The starting design is a nanobody (VHH) modelled against a bacterial NIPSNAP domain-containing protein.

Target sequence: MAFYELRKYKIRRGKMNDWLKLMEGEIIPFQVSRGMVITASFRGENDDSVYIWMRRFNSEKERERLYKAVYEHPQWVNEIAPRVGKLIHREKIEVQRVIPTKKSTTQ

Starting nanobody: QLQLVESGGGLVQAGGSLRLSCTASGFTFEMGWFRQGPGKEREFVASILYSGSDINYADSVKGRFTISRDNAKNTLYLQMNSLKSEDTAVYYCAAIKYDDLGGYYRENRFDYWGKGTRVTVSS

In silico complex, binder last:
Amino acid sequence: MAFYELRKYKIRRGKMNDWLKLMEGEIIPFQVSRGMVITASFRGENDDSVYIWMRRFNSEKERERLYKAVYEHPQWVNEIAPRVGKLIHREKIEVQRVIPTKKSTTQ
Amino acid sequence: QLQLVESGGGLVQAGGSLRLSCTASGFTFEMGWFRQGPGKEREFVASILYSGSDINYADSVKGRFTISRDNAKNTLYLQMNSLKSEDTAVYYCAAIKYDDLGGYYRENRFDYWGKGTRVTVSS
Repeated sequence: MAFYELRKYKIRRGKMNDWLKLMEGEIIPFQVSRGMVITASFRGENDDSVYIWMRRFNSEKERERLYKAVYEHPQWVNEIAPRVGKLIHREKIEVQRVIPTKKSTTQ
Repeated sequence: QLQLVESGGGLVQAGGSLRLSCTASGFTFEMGWFRQGPGKEREFVASILYSGSDINYADSVKGRFTISRDNAKNTLYLQMNSLKSEDTAVYYCAAIKYDDLGGYYRENRFDYWGKGTRVTVSS
């Protein structure tokens, strides 16, 4: 059964523009190239520390496979991950697993 | 089902050295050492990322302990030098499997733990 990760990040003070450059220019294209489906990307309207995004998975088995393909990859572990910590508070990441309601426009 | 197994604990004299090892059953993005002394809460000792970067130490061990890892063997090390009686504790290996396995802010964000290995420093 398909499910989503709703992910909320706390961006370091003054780093939102740098974060979006990294996230949209490198992270999202990389994750999509490995097979991930990224369905939403948002910043806070009045809170420059808030970034929210969503990924869709068809099953837990698919999620585990795609996590391995992305997070064990040399580009992630050696190139991207060291830069992420300079821009976001990793210790404040919040992740919620959700499933679509029957009439959701996102299935 | 990531599993972590520590080894290398034992009895050592103050001023001496000891090396702890921890073998993981698979990939880990971050690994660390924690310890719990008699009558104390568990405390952070050191941590290291898969790449070998972002090494962190508790102030109480800086300059005396060195954390490292061998990714080909899925093994974490803690070289402990200049040991003091205050270092007596059960030492725990801990891990985060993938980057972005997040949660609420905590001192301890590690999801996987070993059973611990006992280190006793005698004077």

All structures and outcomes are computed rather than measured, with each effect derived by comparing predicted interfaces. Numbering is sequential along each chain and follows no antibody scheme.

Aromatic binder residues cover a helical patch of the target: Phe27 rests on Glu72 and Val77, Phe29 on Ala81, Tyr50 on Val77, and Tyr98 on Tyr67, Lys68, Tyr71 and Glu72. Further along the binder's CDR3 loop, Asp99 meets target Trp76 and Arg90, Asp100 reaches target Arg7, Tyr9 and Tyr71, and Tyr104 lies against target Glu94. Each mutant is built on and compared with the baseline, the best design so far.

## Mutant 1: Y104W

Y104W enlarges the binder ring that lies against target Glu94. The variant's predicted engagement with the target remains steady, and the baseline is retained. Trp104 only grazes target Arg90 and Glu91, so the larger ring seems to add little.

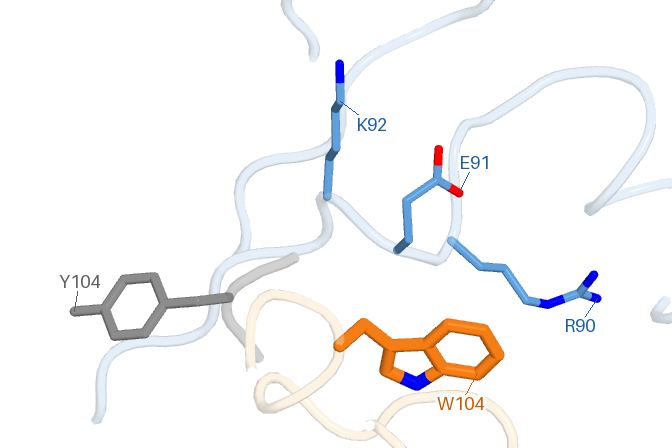
Y104W near target Arg90, Glu91 and Lys92, with the old binder laid onto the new pose (old side chain gray, new orange, target residues blue). Dashes in these pictures mark polar contacts in a single prediction; a bond that most other predictions lack is treated as absent in the text.

## Mutant 2: Y98K + G103E

Binder Tyr98 sits on the helical patch and hydrogen-bonds to target Glu72, while Gly103 brushes target Ile93. Our model suggests that Y98K + G103E greatly hinders recognition of the target. No reliable pose emerges. Loss of the ring is a plausible cause, but the two replacements cannot be separated.

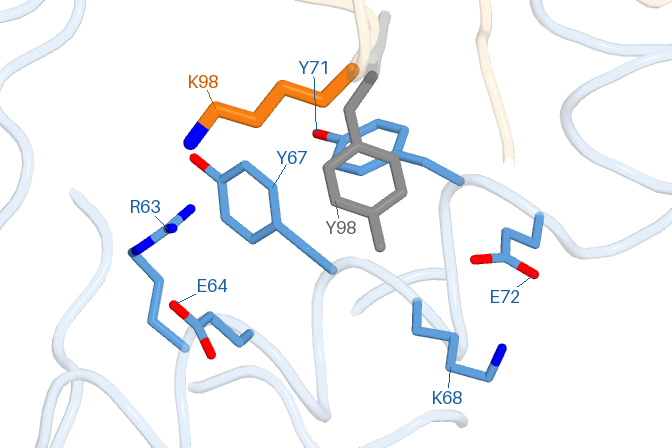
Y98K, laid onto the earlier design's pose, near target Tyr67, Lys68, Tyr71 and Glu72.

## Mutant 3: Y105S

Y105S shrinks a binder residue with no lasting target contact. Predicted affinity is maintained, and the baseline stands. Ser105 makes no stable contact either, suggesting that the ring is dispensable.

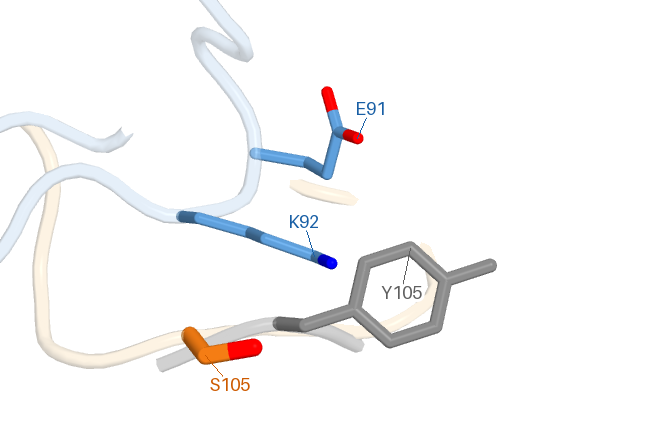
Y105S with target Glu91 and Lys92.

## Mutant 4: D100W

Binder Asp100 hydrogen-bonds to target Tyr9 and Tyr71 and, through its backbone, to Arg7. With D100W, computed binding stays put, as does the baseline. Trp100 keeps the backbone bond and leans on target Arg90 and Ile93, while binder Asp54 gains a salt bridge to Arg90. The new contacts may offset the lost hydrogen bonds.

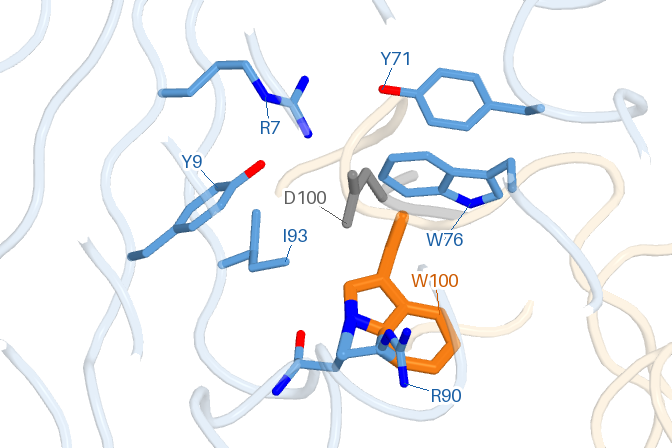
D100W among target Arg7, Tyr9, Tyr71, Arg90 and Ile93.

## Mutant 5: Y98N + D99Q

Y98N + D99Q puts amides in place of the ring on the helical patch and the carboxylate that bonds to target Trp76 and Arg90. The variant's predicted engagement fades. Its placement is uncertain, and lost packing, lost charge pairing or both could be responsible.

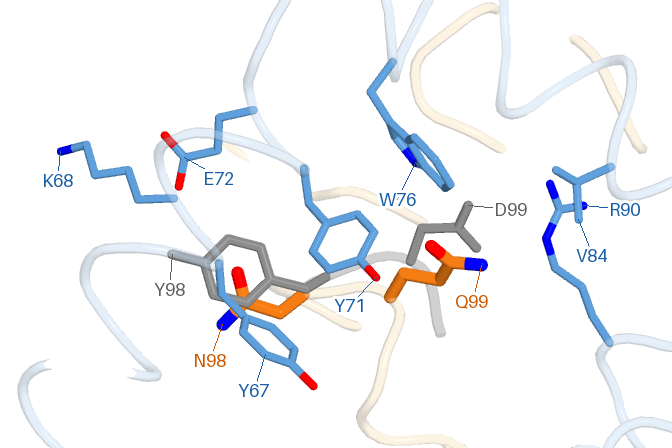
Y98N + D99Q with target Tyr67, Tyr71, Glu72, Trp76 and Arg90.

## Mutant 6: Y105W

Y105W enlarges binder Tyr105, which has no consistent partner on the target. Our model suggests that recognition is essentially unaffected, so the baseline is kept. Trp105 settles against target Glu91, but this contact appears to be worth little.

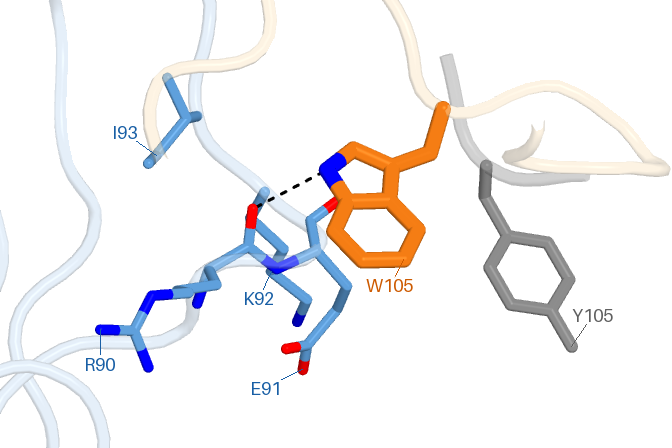
Y105W near target Arg90, Glu91, Lys92 and Ile93, with the old binder laid onto the new pose.

## Mutant 7: G102S

G102S adds a small side chain where the binder skims target Ile93. Predicted affinity is maintained, leaving the baseline unchanged. Ser102 meets target Val95 and binder Tyr104 meets target Arg90, but binder Asp99 loses its hold on target Trp76. These changes may cancel.

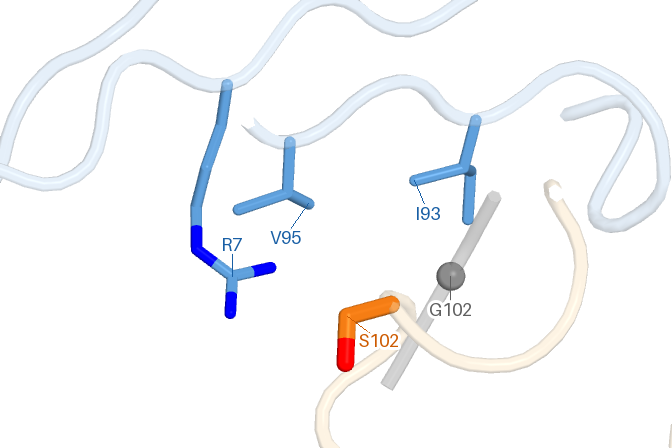
G102S with target Arg7, Ile93 and Val95.

## Mutant 8: Y98D

Y98D alone replaces the ring spanning target Tyr67, Lys68, Tyr71 and Glu72. Computed binding goes down, and the model finds no dependable pose. A short carboxylate probably cannot cover this surface and may be repelled by Glu72.

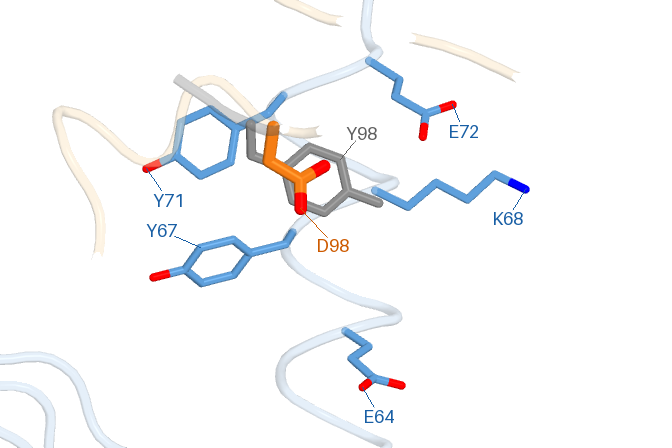
Y98D with target Tyr67, Lys68, Tyr71 and Glu72.

## Mutant 9: L101R + Y105S

Neither Leu101 nor Tyr105 of the binder holds a stable target contact. The L101R + Y105S variant's predicted engagement intensifies greatly, and it becomes the baseline.

Arg101 lightly touches target Arg7, Arg90, Ile93 and Val95, and Ser105 grazes target Glu91. Elsewhere, binder Gly103 gains a backbone-to-backbone hydrogen bond with Glu91, and binder Arg109 lies against Arg90 despite their like charges. Since Y105S alone is neutral, the gain seems to need L101R, perhaps together with Ser105, and may come from repositioning the loop.

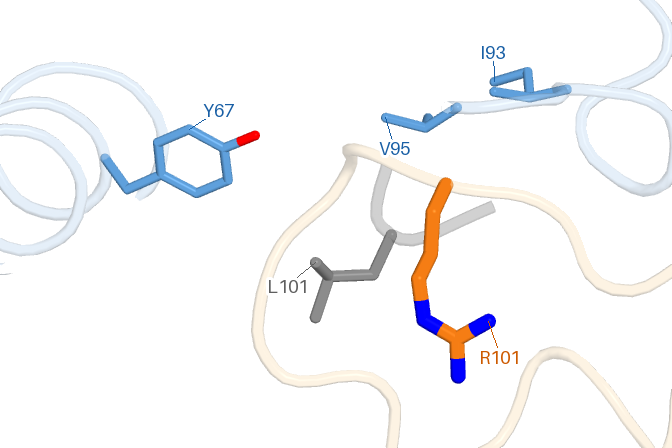
L101R with target Tyr67, Ile93 and Val95.

## Mutant 10: Y104G

Binder Tyr104 now shares a main-chain hydrogen bond with target Glu91. Our model suggests that Y104G enhances recognition, and the replacement is carried forward. Gly104 keeps the same bond, so the contacts do not explain the gain. Glycine may allow a backbone shape that is less accessible to tyrosine or tryptophan.

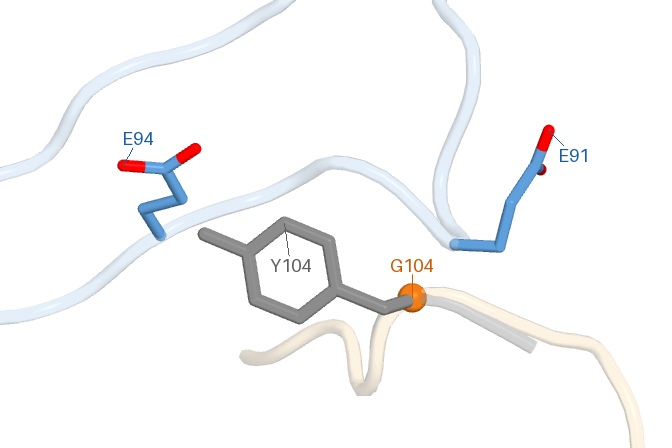
Y104G with target Glu91 and Glu94.

## Mutant 11: D99E

D99E lengthens the binder acid that nestles against target Trp76 and Arg90, with a hydrogen bond to the first and a salt bridge to the second. Predicted affinity worsens. Glu99 keeps the salt bridge but loses Trp76. Although salt bridges form elsewhere, binder Asp100 loses its packing on target Tyr67 and Tyr71, and binder Gly103 its bond to target Glu91. The extra methylene probably displaces the loop.

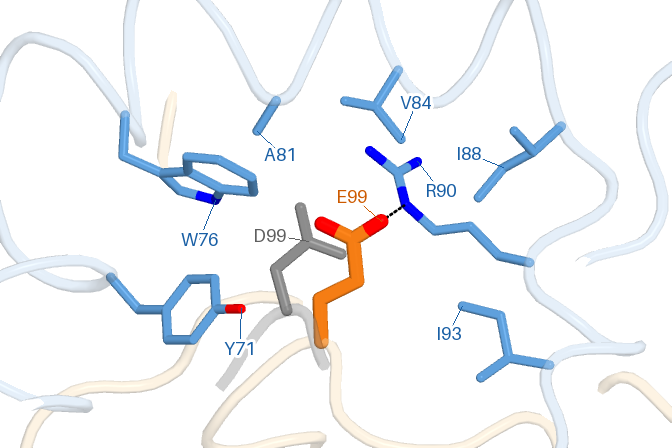
D99E with target Tyr71, Trp76 and Arg90.

## Mutant 12: D100R

In this baseline, binder Asp100 rests on target Tyr67 and Tyr71, hydrogen-bonds to Tyr67 and retains its backbone bond to Arg7. With D100R, computed binding goes down sharply. Arg100 keeps the backbone bond and the packing on Tyr67 but approaches target Arg63, while binder Asp99 loses target Trp76. Because tryptophan is tolerated in the starting design, charge repulsion is a likelier cause than bulk.

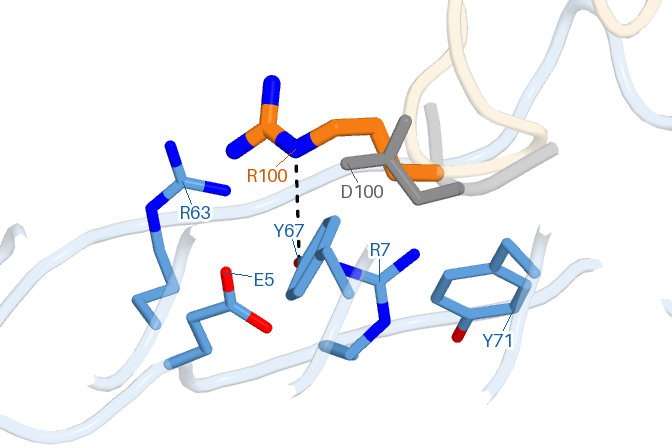
D100R with target Arg7, Arg63, Tyr67 and Tyr71.

## Mutant 13: R101K + G103N

Binder Arg101 brushes target Arg7, Arg90 and Ile93, and Gly103 pairs with the backbone of target Glu91. The R101K + G103N variant's predicted engagement fades. Lys101 makes similarly light contacts and Asn103 keeps the backbone bond, so the contacts offer no explanation, and neither replacement can be singled out.

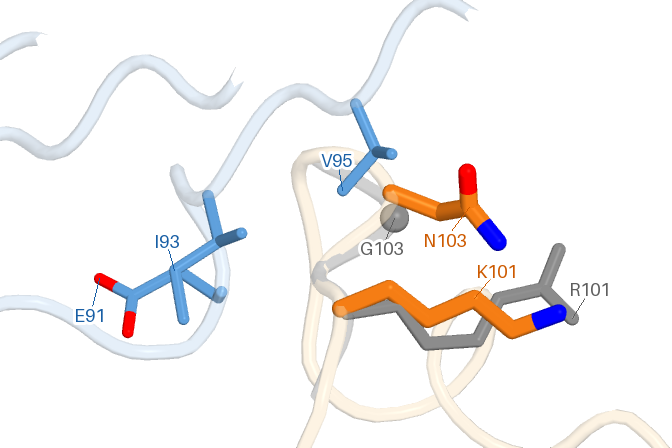
R101K + G103N with target Glu91, Ile93 and Val95.

## Mutant 14: L49F

Binder Leu49 has no persistent contact with the target. Our model suggests that L49F enhances recognition, and this mutant becomes the baseline. Phe49 reaches target Arg90, where its flat ring may form a cation–π interaction with the guanidinium group.

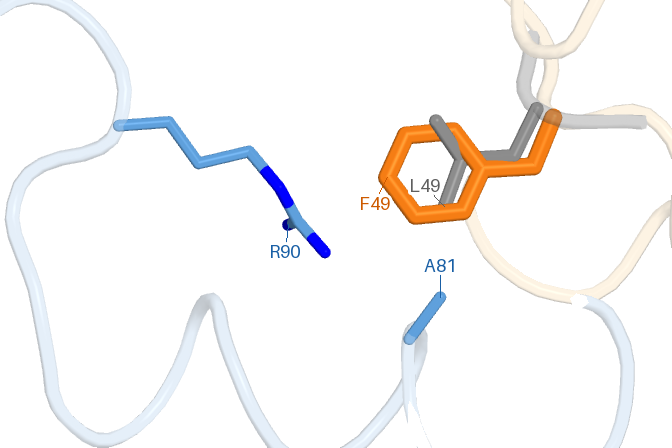
L49F with target Ala81 and Arg90.

## Mutant 15: G102I

G102I adds a branched side chain where the binder's backbone now hydrogen-bonds to that of target Ile93. Predicted affinity worsens greatly. Ile102 loses this bond and only skims target Arg90 and Glu91. Binder Gly103 also loses its bond to Glu91, and binder Arg109 leaves Arg90. Serine is tolerated in the starting design, so the likely problem is bulk in a closely fitted loop.

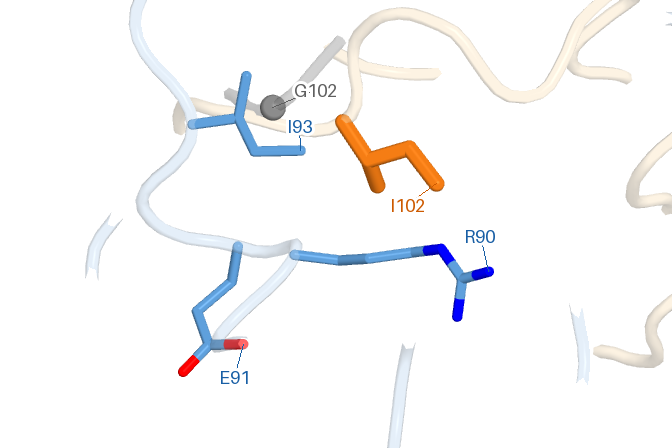
G102I with target Arg90, Glu91 and Ile93.

## Mutant 16: Y98E

Binder Tyr98 still covers target Tyr67, Lys68, Tyr71 and Glu72. With Y98E, computed binding goes down steeply. Glu98 packs only against Tyr71 and puts a negative charge beside Glu72, formerly a hydrogen-bond partner. Lost aromatic packing would fit every replacement at this position, with repulsion probably adding to the cost here.

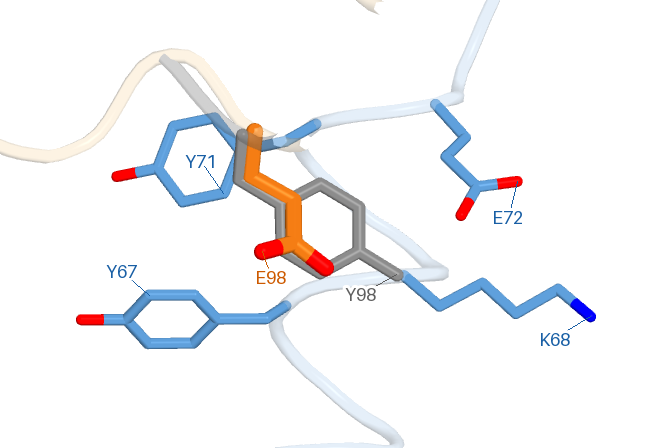
Y98E with target Tyr67, Lys68, Tyr71 and Glu72.

## Mutant 17: R109K

Binder Arg109 lies against target Arg90 and Glu91. The R109K variant's predicted engagement fades. Lys109 only grazes target Glu91 and Ile93, and binder Gly102, Gly103 and Gly104 lose their backbone bonds to the target, although salt bridges appear elsewhere. As the charge is unchanged, arginine's flat guanidinium may be what steadies the loop.

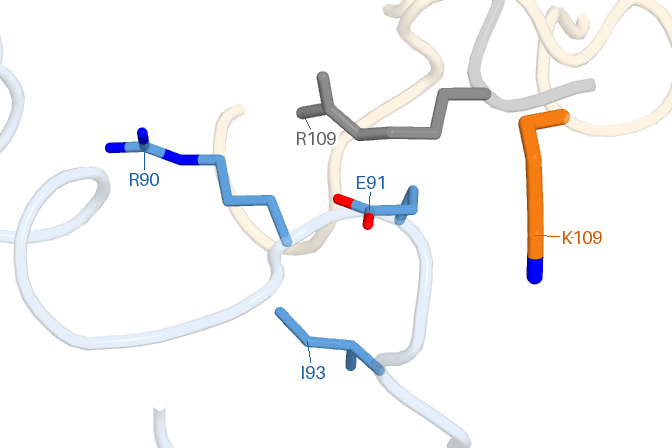
R109K with target Arg90, Glu91 and Ile93.

## Mutant 18: F49Y + D54F

Binder Phe49 rests on target Arg90, and Asp54 brushes target Pro82. Our model suggests that F49Y + D54F hinders recognition. Tyr49 trades packing for a hydrogen bond to Arg90, and Phe54 finds no stable partner. Either the altered ring contact or the removal of an acid near Arg90 could be responsible.

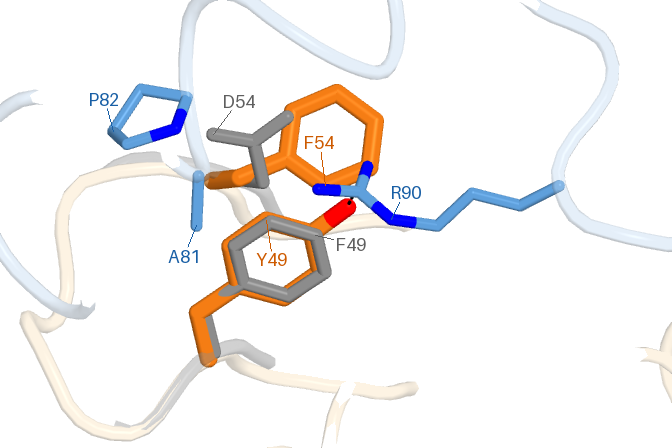
F49Y + D54F with target Ala81, Pro82 and Arg90.

## Mutant 19: Y50W + R109P

Y50W + R109P changes the binder ring on target Val77 and the arginine on target Arg90 and Glu91. Predicted affinity worsens. Trp50 still meets Val77, but Pro109 makes no lasting contact, and binder Gly102 and Gly104 lose their backbone bonds to the target. The resemblance to R109K points toward position 109, though Y50W may contribute.

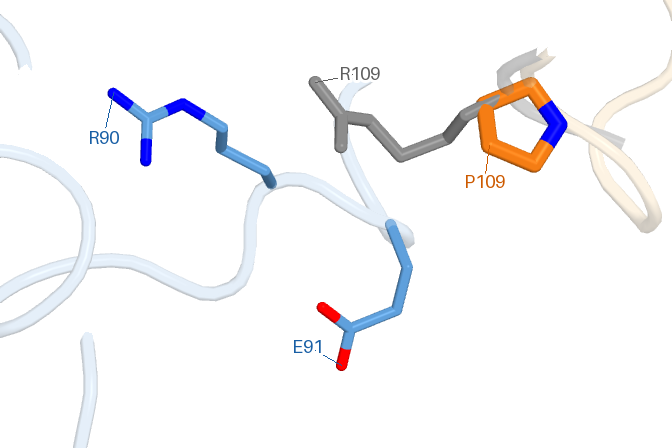
R109P with target Arg90 and Glu91.

## The best design and what the target favors

The highest-ranked design is mutant 14, which carries L49F + L101R + Y104G + Y105S. It is predicted to bind far better than the start, with a confidently modelled interface.

Final nanobody: QLQLVESGGGLVQAGGSLRLSCTASGFTFEMGWFRQGPGKEREFVASIFYSGSDINYADSVKGRFTISRDNAKNTLYLQMNSLKSEDTAVYYCAAIKYDDRGGGSRENRFDYWGKGTRVTVSS

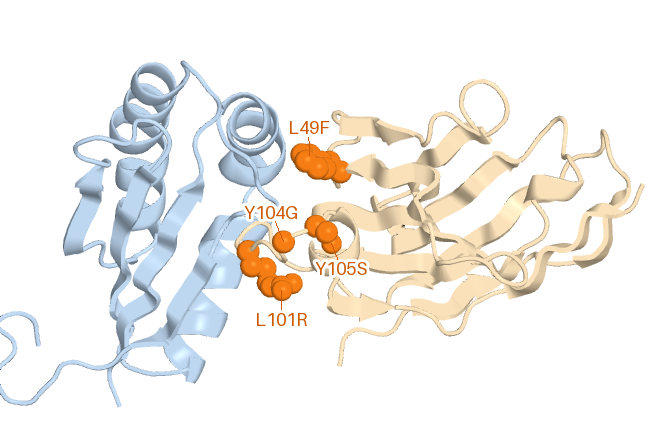
The whole final complex, with the target pale blue, the binder pale orange and the side chains that differ from the start as orange spheres.

On the target's helical patch, the predictions favor aromatic cover, above all from binder Tyr98. Binder Phe27, Phe29 and Tyr50 extend that cover, although none is varied alone. Target Arg90 is best served by a ring at binder position 49, a short acid at 99 and arginine rather than lysine at 109.

Along target Glu91 and Ile93, the predictions favor backbone pairing through binder Gly102, Gly103 and Gly104, flanked by Arg101 and Ser105. In the starting design, position 105 accepts small or large side chains, and position 100 accepts aspartate or tryptophan. The changes to avoid, as modelled, are removing the ring at binder position 98, lengthening the acid at 99, placing a positive charge at 100, adding branched bulk at 102 and giving up the arginine at 109.